Q: Which surface of the target does this minibinder cover? The target is nicotinamide-nucleotide adenylyltransferase from the Parcubacteria group.

Target sequence: MTDFSNKTCLFPGRFQPFHTGQMMVLEGMVKLCGKVVVVIGSSDQRDTKEHPFSWDERREMVQRALQEKNLIEANVVIVGVPDVAEDAKWLDHVREKVGAFDAVWTGNPAVEKLCGSHGIEVKEIKKVPGFDGGKILQMMCDDDAFWDEKVPNAVAKYIKFIDGANRVRNLG

Starting binder, 77 residues: QEEEEEEDEEEFKEFIEFLRDIQDLPEEERKEAVKEFFRKLWGLDEDEVEIFAQPFLKYFKRFEKSELRKEEEEEKQ

Backbone model:
Amino acid sequence: MTDFSNKTCLFPGRFQPFHTGQMMVLEGMVKLCGKVVVVIGSSDQRDTKEHPFSWDERREMVQRALQEKNLIEANVVIVGVPDVAEDAKWLDHVREKVGAFDAVWTGNPAVEKLCGSHGIEVKEIKKVPGFDGGKILQMMCDDDAFWDEKVPNAVAKYIKFIDGANRVRNLG
Amino acid sequence: QEEEEEEDEEEFKEFIEFLRDIQDLPEEERKEAVKEFFRKLWGLDEDEVEIFAQPFLKYFKRFEKSELRKEEEEEKQ
């Protein structure tokens, strides 16, 4: 059994949008890890088909989801990391933002390999079937109202508040 | 990418079949089935899987309802 209770654990992702599959992971990390750092990748990208929401908007999604579950006082930090040309520099950016960290929870093979090769503990988290950011964005493009059942209620309300489905539709 | 999309669809079909298989089980047996699902999915140990069990049962129930409604709408068309 790996004990994460005294560890700083990263949860990297694009979170376009932050969805229920990711919330399942985050809720568990909050209970199992000493500190959780949500790392919002591609933080420098916004207003494109592949990256419709800014990192500030994605941070808001995560914060509202945590608040809805009364986890706002949990030891969770949210940071943004831009795209970088070299994978190794991505780790440097994370360290600059959060200092030392002990482990990463990820389903992304590139992140697993990068972190593993640098002695960072990796907890592999496979995608929960039925939850995919790209497919959720496509549902918004298709005017499929079902998209709001794929994200936490607070996230759905926030996306509706910023008229986010129309933004995604117009970008597509 | 096409090969990844086909794997995702098959995994989703298997997931929906799993939900249907457990929906008629007594609550305690359904909880045990969900625990085993997460144990396999994320390599969780006994203590970890307990932490996920109650929140996950809530999320699974929502997925089940949503997918059943979607199928009913598709059958009407």
């Amino acid at each position: 059994m790996t004990d994460f209770s005294n560890k700083t654990c990263l949860f990297p992702g694009r979170f376009q949008p932050f969805h229920t599959g990711q919330m399942m992971v985050l809720e568990g990390m909050v209970k199992l890890c000493g500190k959780v750092v949500v790392v919002i990748g591609s933080s420098d990208q916004r207003d494109t088909k592949e990256h419709p929401f800014s990192w500030d908007e994605r941070r808001e999604m995560v914060q509202r989801a945590l608040q809805e579950k009364n986890l706002i006082e949990a030891n969770v930090v949210i940071v943004g990391v831009p795209d970088v040309a070299e994978d190794a520099k991505w780790l440097d950016h994370v360290r600059e933002k959060v200092g030392a960290f002990d482990a990463v929870w990820t389903g992304n093979p590139a992140v697993e390999k990068l972190c593993g090769s640098h002695g960072i503990e990796v907890k592999e988290i496979k995608k929960v079937p039925g939850f995919d950011g790209g497919k959720i964005l496509q549902m918004m493009c298709d005017d499929d109202a079902f998209w709001d059942e794929k994200v936490p209620n607070a996230v759905a309300k926030y996306i509706k508040f910023i008229d986010g489905a129309n933004r995604v539709r117009n970008l597509g | 990418q096409e090969e990844e999309e086909e794997e995702d669809e098959e995994e989703f079909k298997e997931f929906i079949e799993f939900l249907r298989d457990i929906q008629d089980l007594p609550e305690e047996e359904r909880k045990e089935a969900v625990k085993e699902f997460f144990r396999k999915l994320w390599g969780l140990d006994e203590d970890e899987v307990e932490i996920f069990a109650q929140p996950f049962l809530k999320y699974f129930k929502r997925f089940e309802k949503s997918e059943l409604r979607k199928e009913e709408e598709e059958e009407k068309q």

A: It covers a largely hydrophobic helical face, including target Met24, Gly28 and Leu32, and the neighbouring stretch from Lys123 to Phe131, with charged residues around the rim. Every structure and binding outcome here comes from computation, not from experiment.

Q: What does Asp45Asn do to the binder?

A: It ranks about the same, so the starting design remains the incumbent. This loop residue loses its charge and its contact with target Met1, and neither appears to matter much.

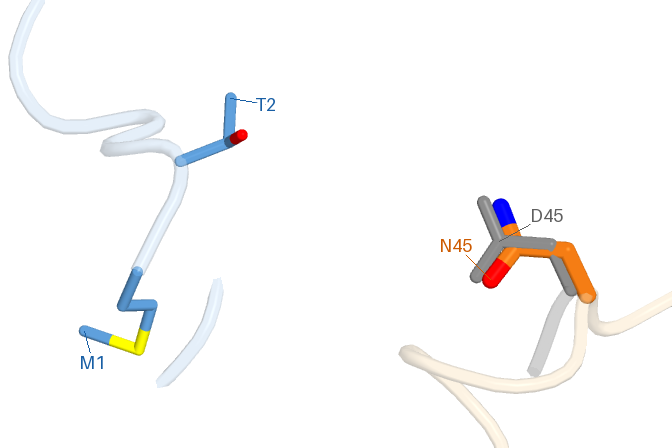
Asp45Asn near target Met1 and Thr2, with the old side chain gray, the new one orange and target residues blue. The close-ups each come from a single predicted structure, whose polar contacts are dashed; the text follows the consensus of the predictions, so the two can differ.

Q: And Phe12Val/Arg62Lys?

A: Computed binding goes up, making this mutant the incumbent. In helix 1, Val12 only grazes target Gly130, where phenylalanine rested. In helix 3, Lys62 settles against target Glu149, which arginine only brushed. Binder Glu7 also gains a salt bridge to target Lys135. Better charge pairing may help, but neither edit can be credited alone.

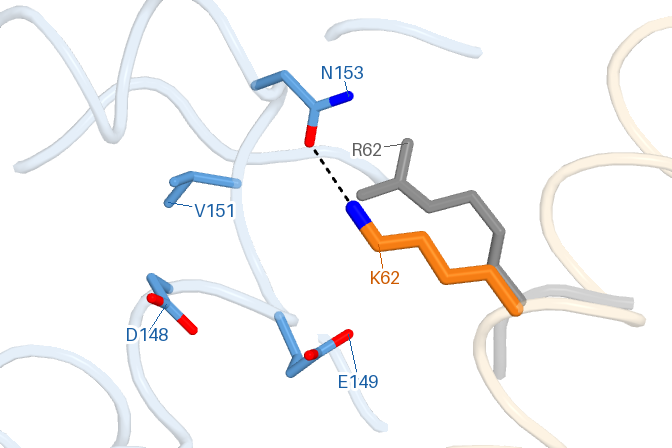
Arg62Lys with target Asp148, Glu149, Val151 and Asn153.

Q: How does Glu5Gln/Leu44Tyr fare?

A: It ranks worse. Both are loop positions: Gln5 makes a backbone hydrogen bond to target Lys127, while Tyr44 finds no stable partner. Binder Phe37, Phe38 and Leu41 lose contacts along the target's Lys126 to Pro129 loop, which may outweigh the new bond.

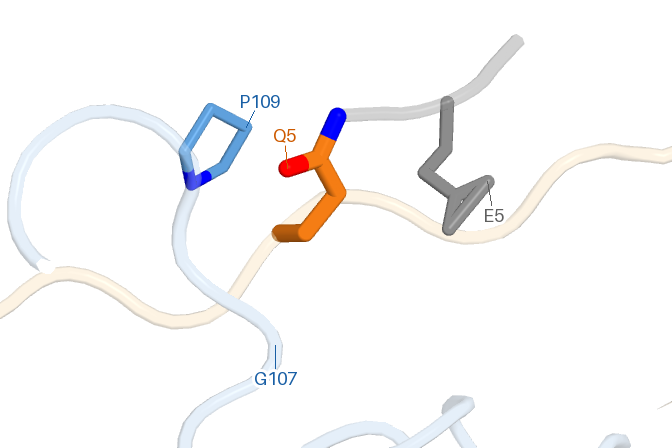
Glu5Gln near target Gly107 and Pro109, with the old binder overlaid on the new pose.

Q: What about Asp8Glu/Trp42Tyr?

A: Computed binding drops sharply, and no reliable complex is predicted. In the incumbent, Asp8 has no lasting contact, but Trp42 in helix 2 spans target Met24, Val25, Ile125, Lys126 and Val128 and hydrogen-bonds to the Lys126 backbone. Tyrosine's smaller ring probably cannot do that job, though the edits are not separated.

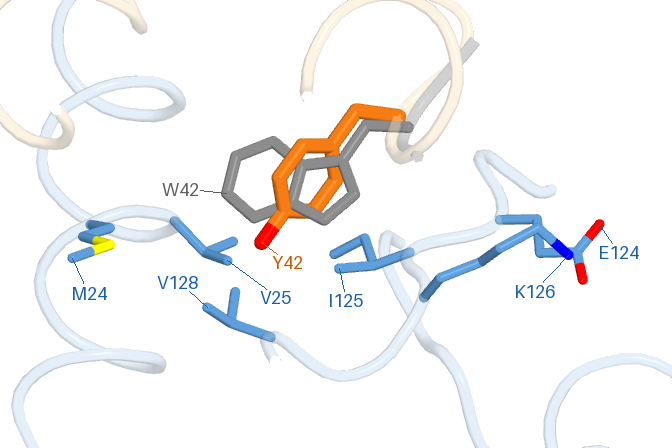
Trp42Tyr among target Met24, Val25, Ile125, Lys126 and Val128.

Q: And Asp45Arg/Glu48Tyr?

A: This mutant ranks worse. Arg45 keeps the contact with target Met1. In helix 3, Tyr48 still meets target Leu32 and reaches Met1 and the Thr2 backbone, but gives up glutamate's salt bridge to target Lys123. That loss may contribute, as may binder Trp42 leaving target Met24.

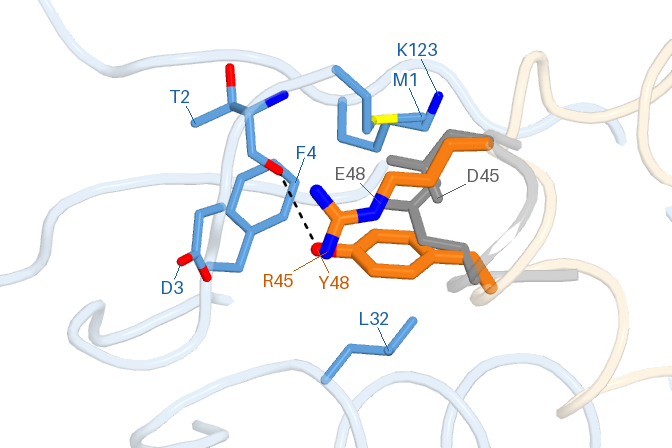
Asp45Arg/Glu48Tyr with target Met1, Thr2, Leu32 and Lys123.

Q: What happens with Phe37His/Phe38Met?

A: Computed binding goes down. These helix 2 rings rest on target Pro129 and Val128 respectively. Neither replacement holds a contact, and the binder shifts, suggesting that this nonpolar part of the target loop favors at least one of the phenylalanines.

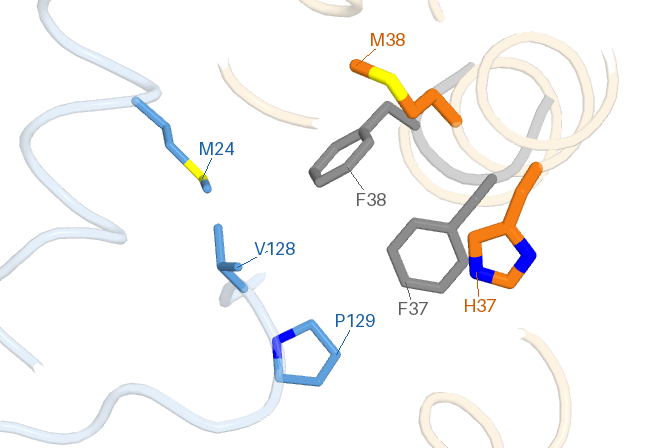
Phe37His/Phe38Met beside target Met24, Val128 and Pro129.

Q: And Phe63Leu?

A: The ranking is essentially unchanged, and the edit is not kept. Leucine in helix 3 retains target Phe131 but loses Gly130, so a smaller hydrophobic side chain seems sufficient.

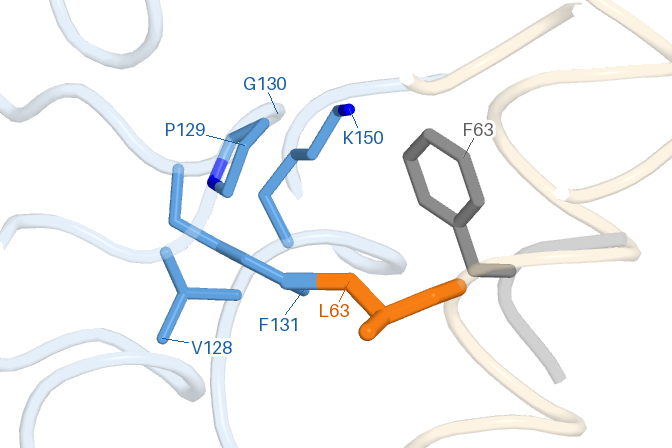
Phe63Leu near target Val128, Gly130, Phe131 and Lys150.

Q: How about Gly43Ile/Glu48Tyr?

A: It ranks far worse, with no trustworthy placement on the target. Both original residues hold target Lys123, Gly43 by a backbone hydrogen bond and Glu48 by charge. The earlier Tyr48 mutant suffers less, hinting that branched isoleucine strains a binder loop suited to glycine.

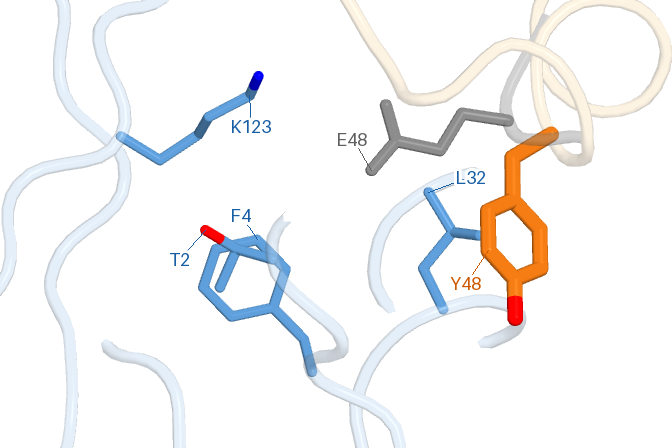
Glu48Tyr with target Thr2, Phe4, Leu32 and Lys123.

Q: What does Phe52His/Arg69Glu give?

A: Computed binding falls steeply, leaving the pose uncertain. In helix 3, Phe52 covers target Gly28 and Leu32, where glycine leaves room for a ring. Arg69 lies against target Phe146 and pairs with Glu149. A polar ring on a greasy patch, an acid facing an acid, or both could be responsible.

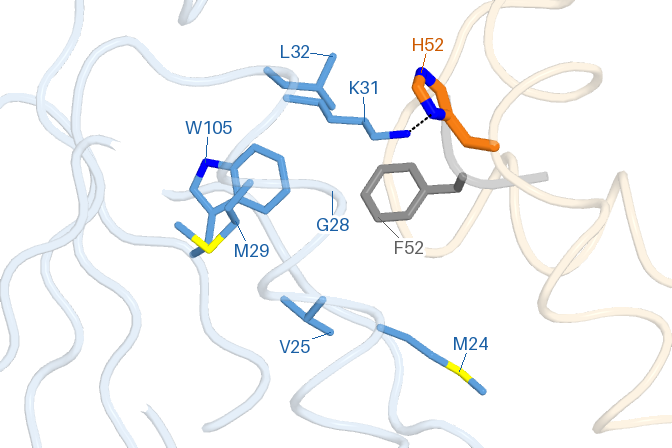
Phe52His among target Val25, Gly28, Leu32 and Trp105.

Q: And Leu44Gln?

A: It ranks far worse. Leucine only grazes target Lys123 and glutamine has no stable contact, so direct contacts explain little. Yet binder Phe38, Trp42 and Gly43 lose their respective holds on target Val128, Met24 and Lys123. Leu44 may therefore brace the loop that positions them.

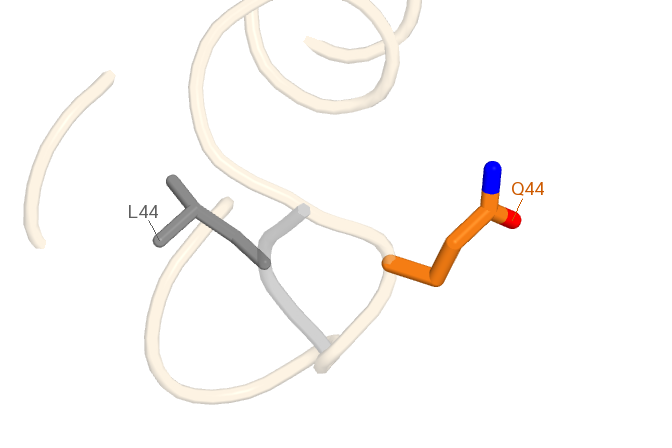
Leu44Gln with the old binder overlaid on the new pose and no target residue near enough to draw.

Q: What does Asp45Asn do on the current incumbent?

A: Again, computed binding holds level. The contact with target Met1 gives way to a faint one with Thr2, and Asp45 stays.

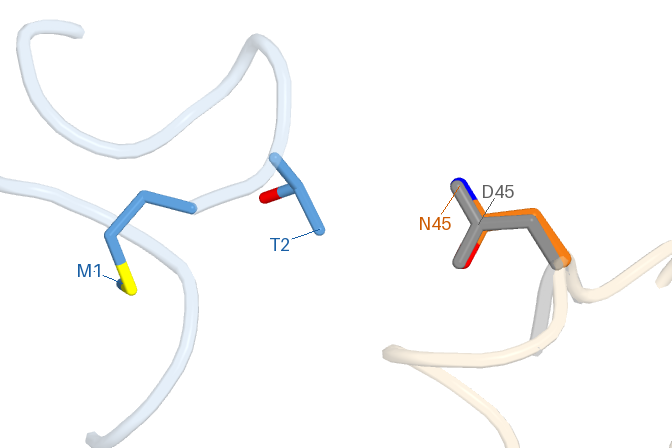
Asp45Asn beside target Met1 and Thr2.

Q: And Val12Thr/Phe60Lys?

A: The pair ranks worse. Thr12 skims target Pro129 and Gly130 as valine does, and neither residue at binder position 60 engages the target, so their own contacts offer no explanation. Lysine might disturb the packing of helix 3 within the binder. Elsewhere, binder Glu7 loses its salt bridge to target Lys135, while binder Asp8 gains one to Lys127.

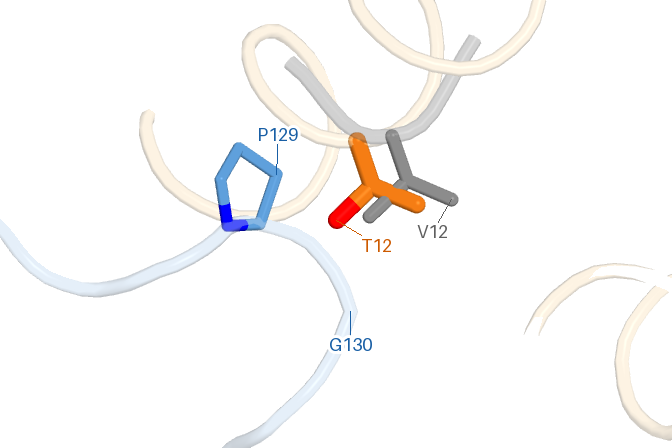
Val12Thr next to target Pro129 and Gly130.

Q: How does Glu48Leu/Phe56Met do?

A: Computed binding goes far down, and no dependable pose emerges. Leucine cannot reproduce the salt bridge to target Lys123, and flexible methionine replaces a helix 3 ring lying on target Met24. Either change could be costly.

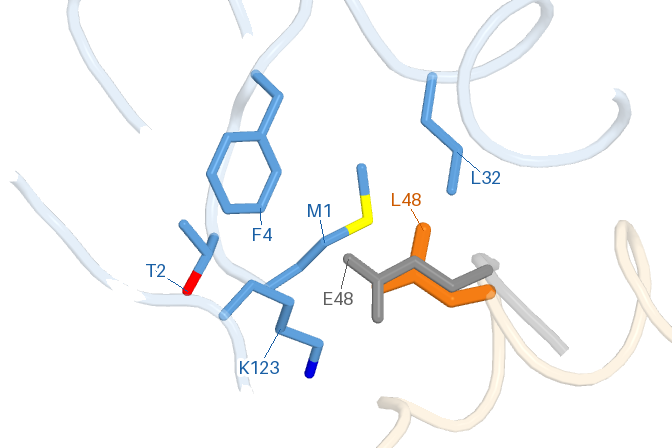
Glu48Leu near target Phe4, Leu32 and Lys123.

Q: And Trp42Ile/Glu48Asp?

A: This one also ranks far worse, with its docking unresolved. Isoleucine probably cannot span target Met24 and Val128 as tryptophan does, and aspartate keeps the charge but may fall short of target Lys123. Their shares of the loss are unknown.

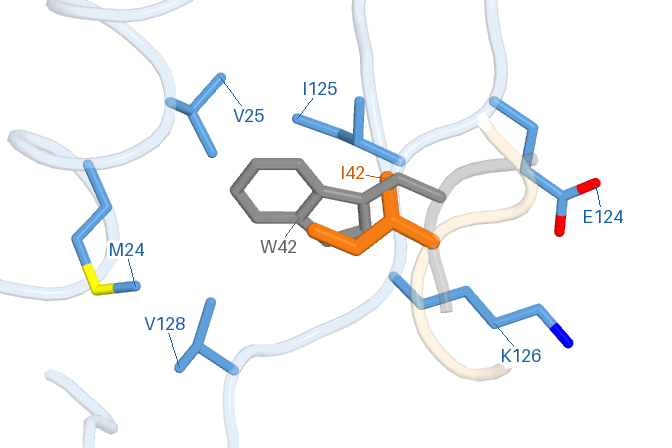
Trp42Ile among target Met24, Val25, Lys126 and Val128.

Q: What about Leu41Phe?

A: It roughly ties with the incumbent and is not carried forward. This helix 2 position keeps target Lys126 and trades Val128 for Pro129. Binder Trp42 and Gly43 lose backbone hydrogen bonds to target Lys123 without evident net cost.

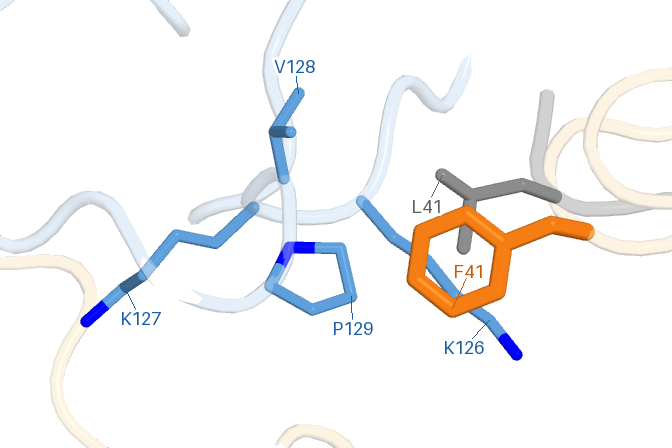
Leu41Phe along target Lys126, Lys127, Val128 and Pro129.

Q: And Asp47Lys/Pro55Val?

A: Computed binding rises, and this becomes the incumbent. Lys47 reaches target Leu32, whereas aspartate had no firm contact. Val55 keeps proline's contact with target Glu27 and adds Met24, while binder Lys58 gains a salt bridge to Glu27. Removing proline may also regularize helix 3, although either edit could drive the gain.

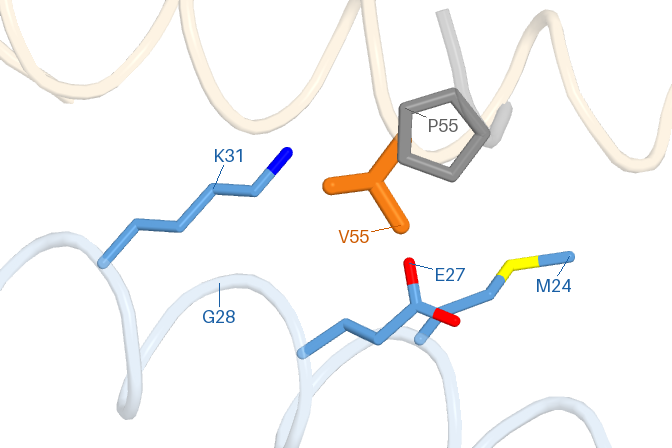
Pro55Val facing target Met24, Glu27, Gly28 and Lys31.

Q: What does Leu41Gln do?

A: It ranks better and is kept. Glutamine only brushes target Lys126, where leucine sat closely, and binder Trp42 loses its hydrogen bond to that residue's backbone. However, binder Val12 now settles on target Pro129 and Gly130, and binder Phe15 on Val128. The benefit may be indirect, through closer seating of helix 1.

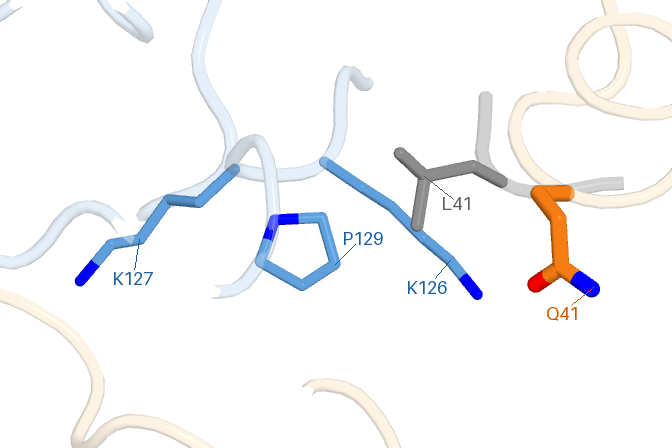
Leu41Gln near target Lys126, Lys127 and Pro129.

Q: Which design is best overall?

A: The one carrying Phe12Val/Leu41Gln/Asp47Lys/Pro55Val/Arg62Lys. It ranks far better than the start, with a confidently predicted interface.

Final sequence: QEEEEEEDEEEVKEFIEFLRDIQDLPEEERKEAVKEFFRKQWGLDEKEVEIFAQVFLKYFKKFEKSELRKEEEEEKQ

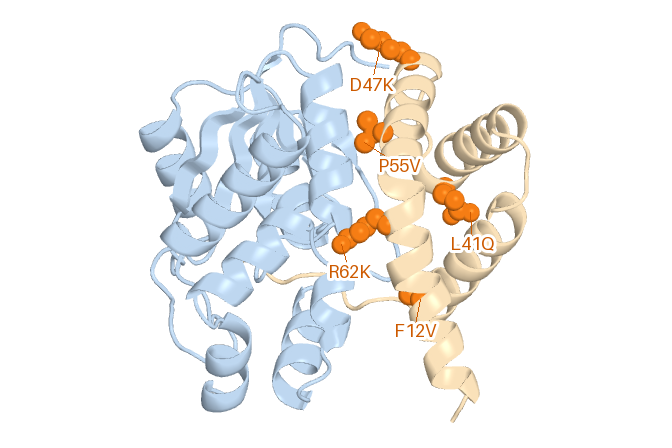
The final complex, with the target pale blue, the binder pale orange and side chains that differ from the start as orange spheres.

Q: So what does this target want from a binder?

A: The predictions favor a hydrophobic centre rich in aromatic rings. Binder Trp42 bridges target Met24 and Val128, and Phe52 covers target Gly28 and Leu32. Binder Phe38, Val55, Phe56, Tyr59 and Phe63 gather around target Met24, while Val12 and Phe15 meet the target loop at Pro129.

Around the rim they favor complementary charges: binder Glu48, Glu7 and Glu67 opposite target Lys123, Lys135 and Lys150, and binder Lys47 and Lys58 opposite target Asp3 and Glu27. In the binder, position 45 tolerates asparagine, 63 tolerates leucine, and 41 does better with polar glutamine than with leucine.

They argue against glutamine at binder Leu44, although that residue hardly meets the target. Mutants that shrink Trp42, replace Glu48, enlarge Gly43, make Phe52 polar or swap out Phe37 and Phe38 also lose computed binding, but those warnings rest on paired edits.